User: The target is the ATP-dependent Clp protease adapter protein ClpS from Hyphomicrobiales, and the binder is a nanobody, numbered sequentially.

Target: MSQDDTVITPKTVIKPKVDKPKLYKVILFNDDYTPREFVEMILQAVFRTGDAVAHRIMITAHQKGSCVVAVYARDIAETKVTEAMDYAKEAGFPLMFTAEPEE

Starting nanobody: DVQLVESGGGLVQAGGSLGLSCAASGTDFKILFMGWYRQAPGKQREMVATSLSEGSTNYADSAKGRFTISRDNAKNTVYLQMNSLKPEDTAVYYCNYLLQDSSGNPRFYWGQGTQVTVSS

Predicted complex (target, then binder):
Amino acid sequence: MSQDDTVITPKTVIKPKVDKPKLYKVILFNDDYTPREFVEMILQAVFRTGDAVAHRIMITAHQKGSCVVAVYARDIAETKVTEAMDYAKEAGFPLMFTAEPEE
Amino acid sequence: DVQLVESGGGLVQAGGSLGLSCAASGTDFKILFMGWYRQAPGKQREMVATSLSEGSTNYADSAKGRFTISRDNAKNTVYLQMNSLKPEDTAVYYCNYLLQDSSGNPRFYWGQGTQVTVSS
């Protein structure tokens, strides 16, 4: 039996758990109602993308149904998703983002 | 501080026309988005027309072909030309701007509303 495969002593060595900070990807979803230029404006204003990147993300979401926007620590990802969706709600559009763990 | 002032509302006969305007006063902002919205009694506020800083426009189905949004960037003013008006267009019309301050923080501003009444 190979357990150190092997437990040789009754004492268990407890190693500290090594955690990487968990990163969250922000995902934009396509919809048929939100104007494309509004989507690009939100990407630039909330997620601080450049013009070309915002356009590429919007086009990808249109073509593929969704697109990753950015990756952040959990709290930042959730805050930016909420902010973006609140802007869209106030403008009257059903624009949707999520924050999901990366990996 | 930013204030929005709508004007141009009033009473009009069905089939008639009205032009609305909304001017943003104040300094030190970039206009990202302008829109016209309306709320009829007992109904939710709905989008009528929107204009983004790069000039694209979007219209609700009920407004297409009859309403035209336009803007004068030098005056920070958005317009809504409403033609072929119907009694169903009777509502309070609001302008809405998304403005970005010098720190890059966007914020929505709403006008006080202007009444449009279309009689049959």

All structures and binding outcomes here are computational estimates, and none has been measured.

The first trial puts histidine in place of the binder's Asn58, in CDR2. What happens?

Expert: Computed binding goes up, and this becomes the running best. Histidine lies against the target's Pro35, as asparagine does. Its ring may offer proline a broader surface, but the unchanged contact leaves the gain unexplained.

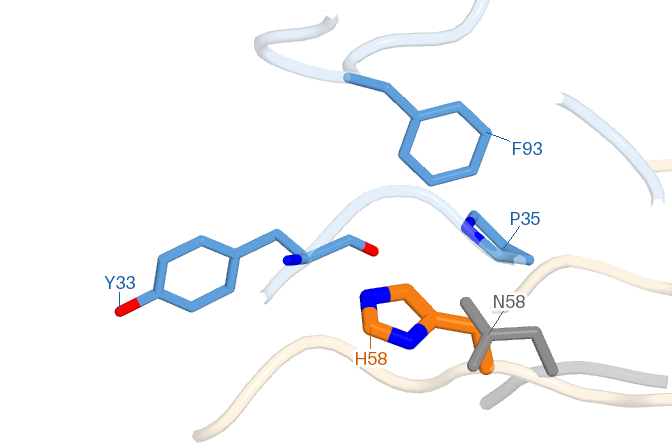
Histidine in place of Asn58 near Tyr33, Pro35 and Phe93, with the old side chain gray, the new one orange and target residues blue. Only one of the repeated predictions is pictured each time, with dashes for its possible hydrogen bonds; some don't hold up in repeat predictions, and the text doesn't count them.

User: What about leucine in place of Pro106 and valine in place of Phe108, both in CDR3?

Expert: Predicted affinity decreases sharply, and no reliable binding pose emerges. In the running best, Pro106 rests on the target's Tyr87 and hydrogen-bonds to it through the backbone, while Phe108 covers Tyr87, Glu90 and Ala91. Either replacement could be responsible.

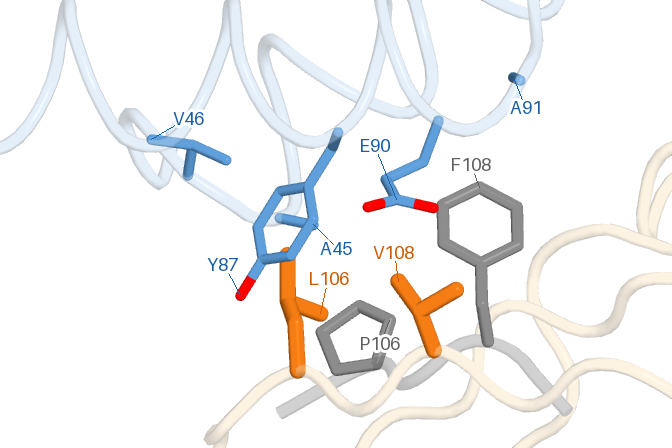
Leucine at 106 and valine at 108, with target Ala45, Val46, Tyr87, Glu90 and Ala91.

User: And valine in place of Leu52, in CDR2?

Expert: This is predicted to improve binding, so Val52 joins His58 in the running best. Both leucine and valine touch the target's Glu37 and Phe38. The shorter side chain may fit against that helix more comfortably, though the contacts show no difference.

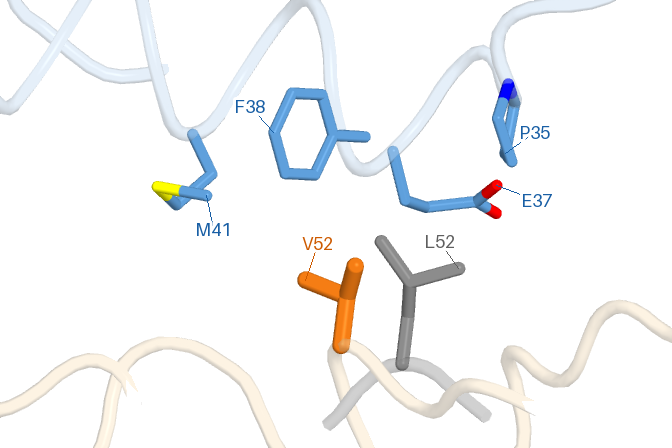
Valine in place of Leu52, with target Pro35, Glu37, Phe38 and Met41.

User: Next is valine in place of Phe33, in CDR1, with phenylalanine in place of Pro106.

Expert: The pair is expected to make a far weaker binder, with no dependable pose. Phe33 normally sits among the target's Phe38, Ala91 and Phe93, a hydrophobic patch that valine may be too small to cover. The Tyr87 contact at position 106 is also at stake, so the cause is unclear.

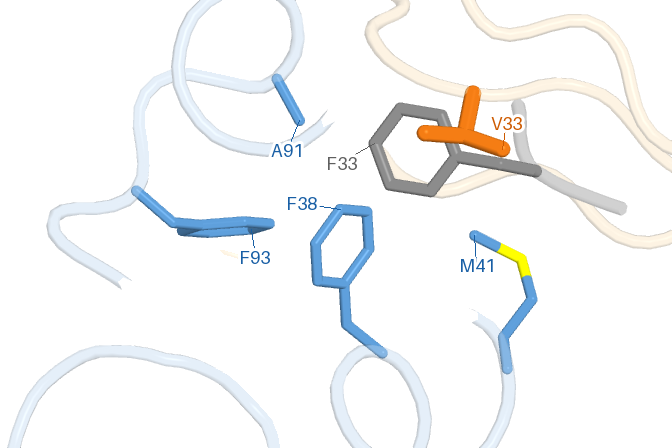
Valine in place of Phe33, with target Phe38, Met41, Ala91 and Phe93.

User: How about methionine in place of Ser56, in CDR2, and tryptophan in place of Phe108?

Expert: Together they are predicted to destabilize the complex severely, leaving its arrangement uncertain. Methionine lacks the hydroxyl with which serine can hydrogen-bond to the target's Glu37, and tryptophan may be too bulky for Phe108's site. The two effects cannot be separated.

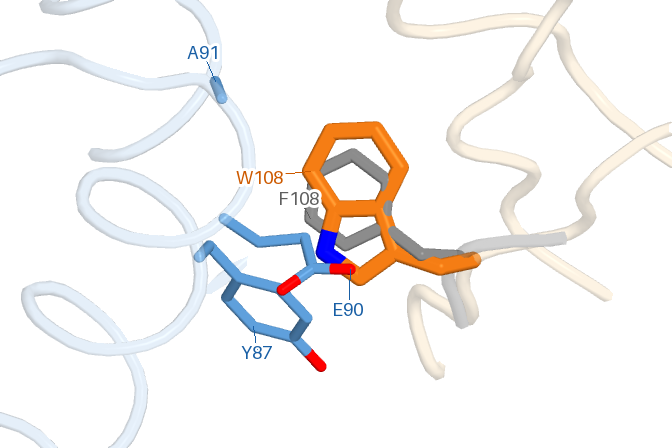
Tryptophan in place of Phe108, with target Tyr87, Glu90 and Ala91.

User: What does valine in place of Phe108 do alone?

Expert: Computed binding goes down steeply, again without a trustworthy pose. Valine probably cannot span the target's Tyr87, Glu90 and Ala91 as the ring does. This could account for the earlier result with Leu106, whose own effect remains unknown.

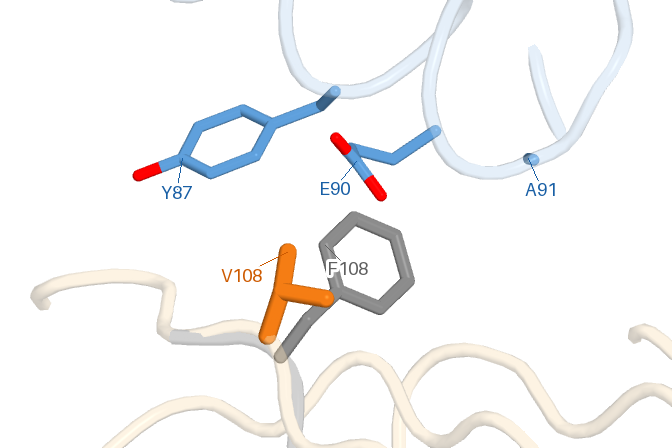
Valine in place of Phe108, with target Tyr87, Glu90 and Ala91.

User: And phenylalanine in place of Pro106 alone?

Expert: It is predicted to impair binding greatly, and the nanobody cannot be placed with confidence. A large ring may not fit where compact proline meets the target's Tyr87. Since this replacement is so damaging by itself, the earlier pairing says little about Val33.

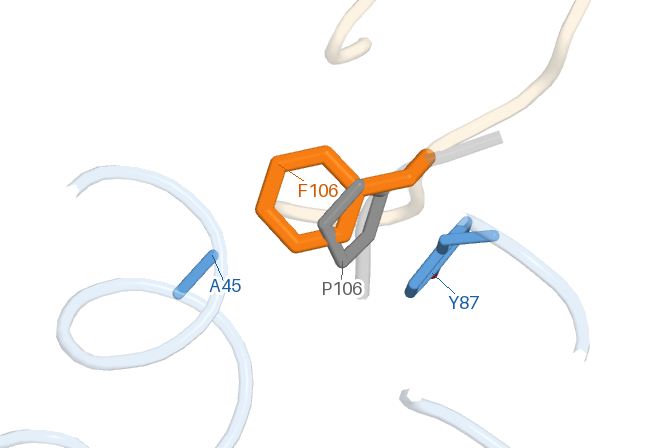
Phenylalanine in place of Pro106, with target Ala45 and Tyr87.

User: What about glutamate in place of Gln100, in CDR3, with isoleucine in place of Pro106?

Expert: Predicted affinity increases greatly, and both enter the running best. Ile106 keeps the packing and backbone hydrogen bond with the target's Tyr87 and also reaches Ala45. Elsewhere, the binder's Val52 now touches the target's Met41. Neither residue at position 100 makes a lasting contact. Extra hydrophobic packing is a plausible explanation, but a contribution from glutamate cannot be excluded.

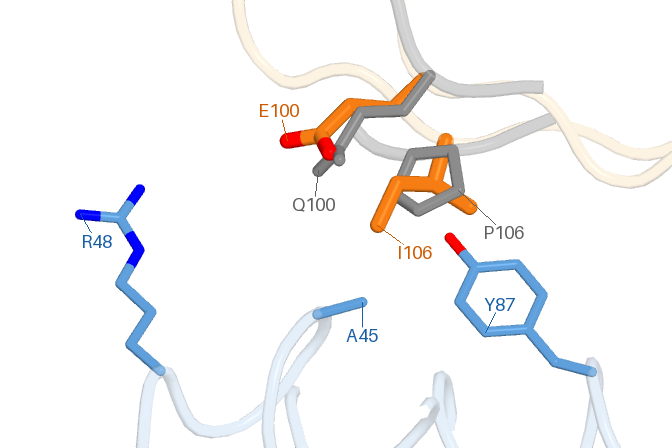
Isoleucine at 106 and glutamate at 100, with target Ala45, Arg48 and Tyr87.

User: Now leucine in place of Phe33 and arginine in place of Phe108?

Expert: This variant is expected to be a much weaker binder, and it has no convincing pose. Both rings facing the target's Ala91 are removed at once. Arginine might in principle pair with the target's Glu90, but nothing here supports that, and neither replacement can be blamed individually.

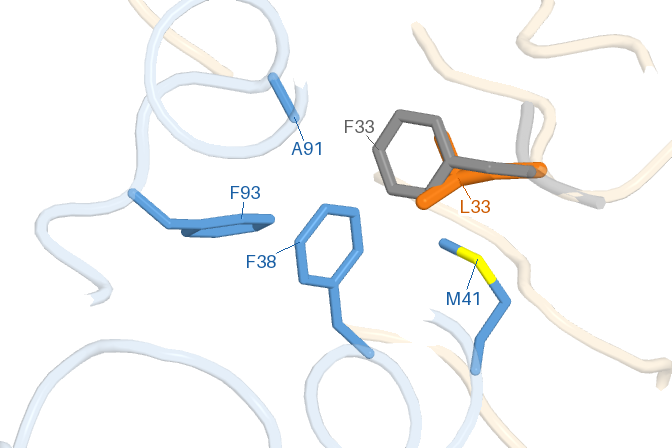
Leucine in place of Phe33, laid onto the earlier design's pose, with target Phe38, Met41, Ala91 and Phe93.

User: How does arginine in place of His58 fare?

Expert: Computed binding goes down a long way. In the running best, His58 touches the target's Phe93 as well as Pro35. Arginine keeps Pro35 and hydrogen-bonds to the target's Tyr33 backbone, but loses Phe93. The binder's Ser56 also gains a hydrogen bond to the target's Glu37. Those bonds apparently do not make up for losing a compact ring beside Phe93.

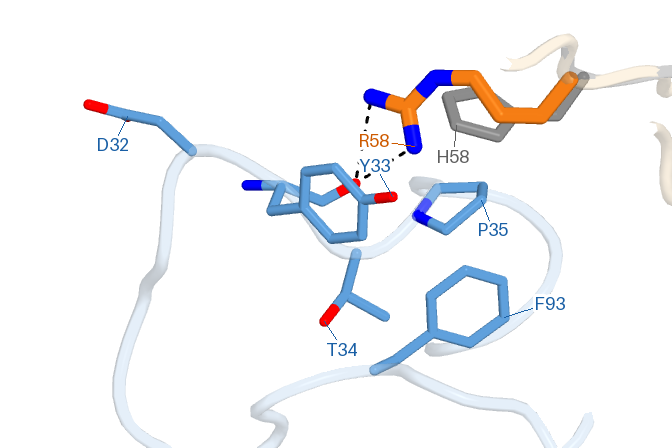
Arginine in place of His58, with target Asp32, Tyr33, Thr34, Pro35 and Phe93.

User: And leucine in place of Phe108?

Expert: Leucine is predicted to destabilize the complex substantially. It touches only the target's Glu90, giving up Tyr87 and Ala91, and the binder's Trp110 loses its packing against Glu90. Taken with valine, this suggests that the site needs phenylalanine's broad, flat shape as well as its hydrophobicity.

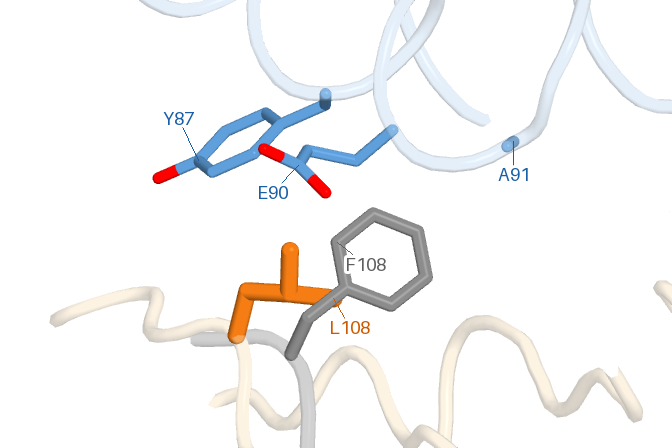
Leucine in place of Phe108, with target Tyr87, Glu90 and Ala91.

User: What about methionine in place of Phe33?

Expert: Predicted affinity decreases markedly. Methionine still meets the target's Phe38 but misses Ala91 and Phe93. A slim, flexible chain seems unable to bridge the patch as the ring does.

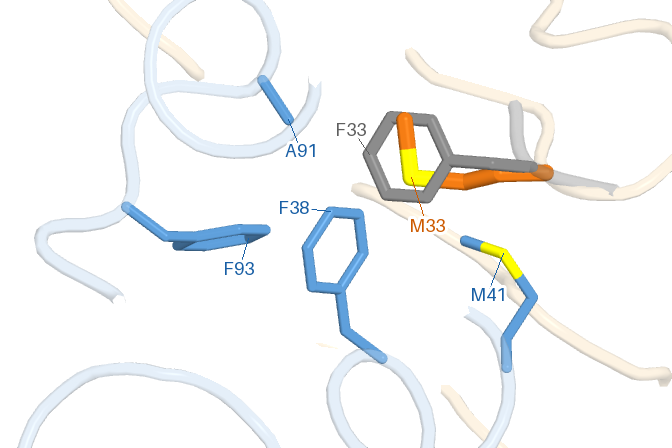
Methionine in place of Phe33, with target Phe38, Met41, Ala91 and Phe93.

User: And proline in place of Glu54, in CDR2?

Expert: Computed binding stays about level, and the running best keeps Glu54. Neither residue contacts the target consistently, which may be why losing the charge and stiffening the loop matter so little.

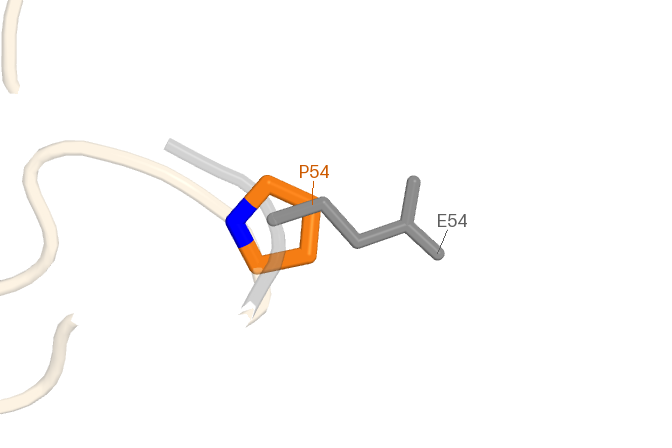
Proline in place of Glu54, with no target residue close enough to draw.

User: Next comes histidine in place of Phe33, with phenylalanine in place of Leu98, in CDR3.

Expert: The combination is predicted to impair binding severely. His33 keeps the target's Phe38 and Ala91 but loses Phe93. Leu98 touches the target's Met41 and Tyr87, whereas Phe98 leaves Met41 for Tyr87, Glu90 and Ala91. The binder's Phe108 then loses Ala91, and its Val52 loses Met41. The new ring may crowd Phe108, though histidine's polarity could also contribute.

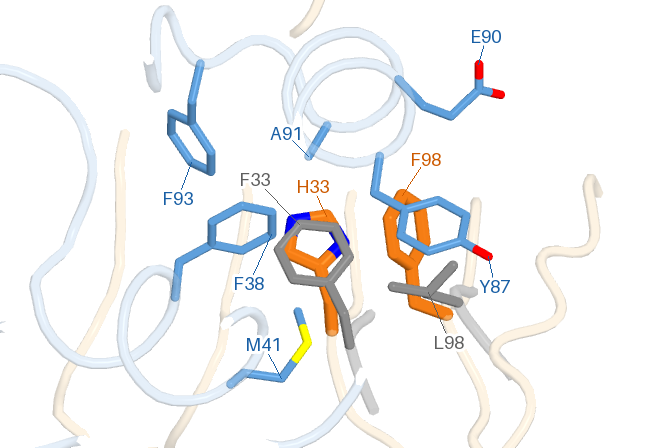
Histidine at 33 and phenylalanine at 98, with target Phe38, Met41, Tyr87, Glu90, Ala91 and Phe93.

User: What does threonine in place of Ile106 do?

Expert: It is expected to give a far weaker binder. Threonine retains the packing and backbone bond with the target's Tyr87 and adds hydrogen bonds to Glu83 and Tyr87, but no longer reaches Ala45. Both side chains branch close to the backbone, so isoleucine's advantage probably comes from its longer, nonpolar reach.

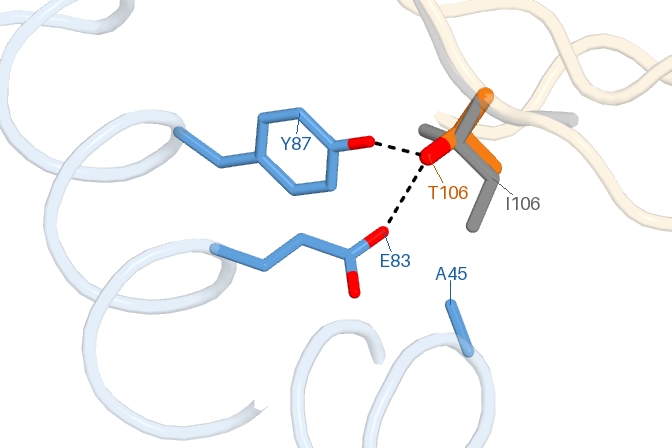
Threonine in place of Ile106, with target Ala45, Glu83 and Tyr87.

User: And arginine in place of Asn105, in CDR3?

Expert: Predicted affinity is essentially unchanged, so Asn105 stays. Although the position adjoins the binder's Ile106, neither side chain settles against the target, and the added charge appears to find no partner.

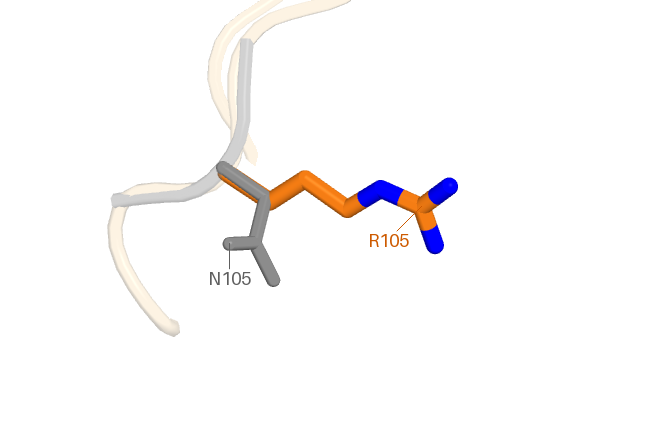
Arginine in place of Asn105, with no target residue close enough to draw.

User: Which design comes out best overall?

Expert: The one carrying Val52, His58, Glu100 and Ile106. It is expected to be a much stronger binder than the starting nanobody, and its interface is modelled with confidence.

Final nanobody: DVQLVESGGGLVQAGGSLGLSCAASGTDFKILFMGWYRQAPGKQREMVATSVSEGSTHYADSAKGRFTISRDNAKNTVYLQMNSLKPEDTAVYYCNYLLEDSSGNIRFYWGQGTQVTVSS

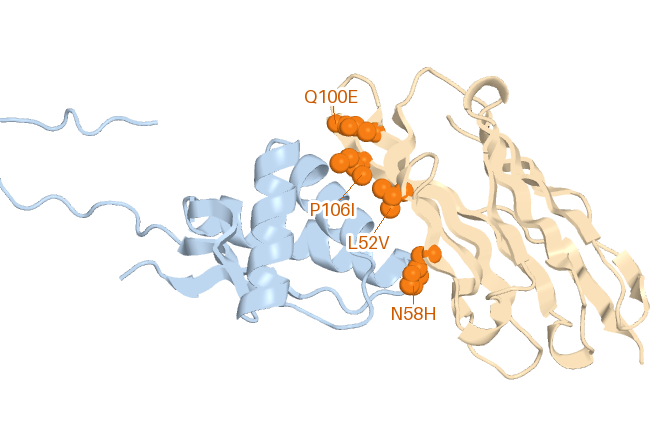
The whole final complex, with the target pale blue, the binder pale orange and side chains that differ from the start as orange spheres.

User: What does this target want from a binder?

Expert: The predictions favor closely fitted hydrophobic packing. They favor phenylalanine at binder position 33, against the target's Phe38, Ala91 and Phe93, and at 108, against Tyr87, Glu90 and Ala91. Position 106 does best with a medium, nonpolar side chain, isoleucine, that reaches Ala45 while its backbone bonds to Tyr87. Compact valine suits position 52 beside Glu37, Phe38 and Met41, and histidine suits 58 beside Pro35 and Phe93.

The binder's Leu32 and Leu98 cover the target's Met41, while framework residues Tyr37 and Trp110 hydrogen-bond to the Ala91 backbone and Glu90, respectively. None of these is tested alone, nor is Glu100. Binder positions 54 and 105 tolerate the replacements tried.

The predictions argue against swapping either phenylalanine for an aliphatic side chain, putting a large ring at 106, or trading packing for extra hydrogen bonds at 58 or 106.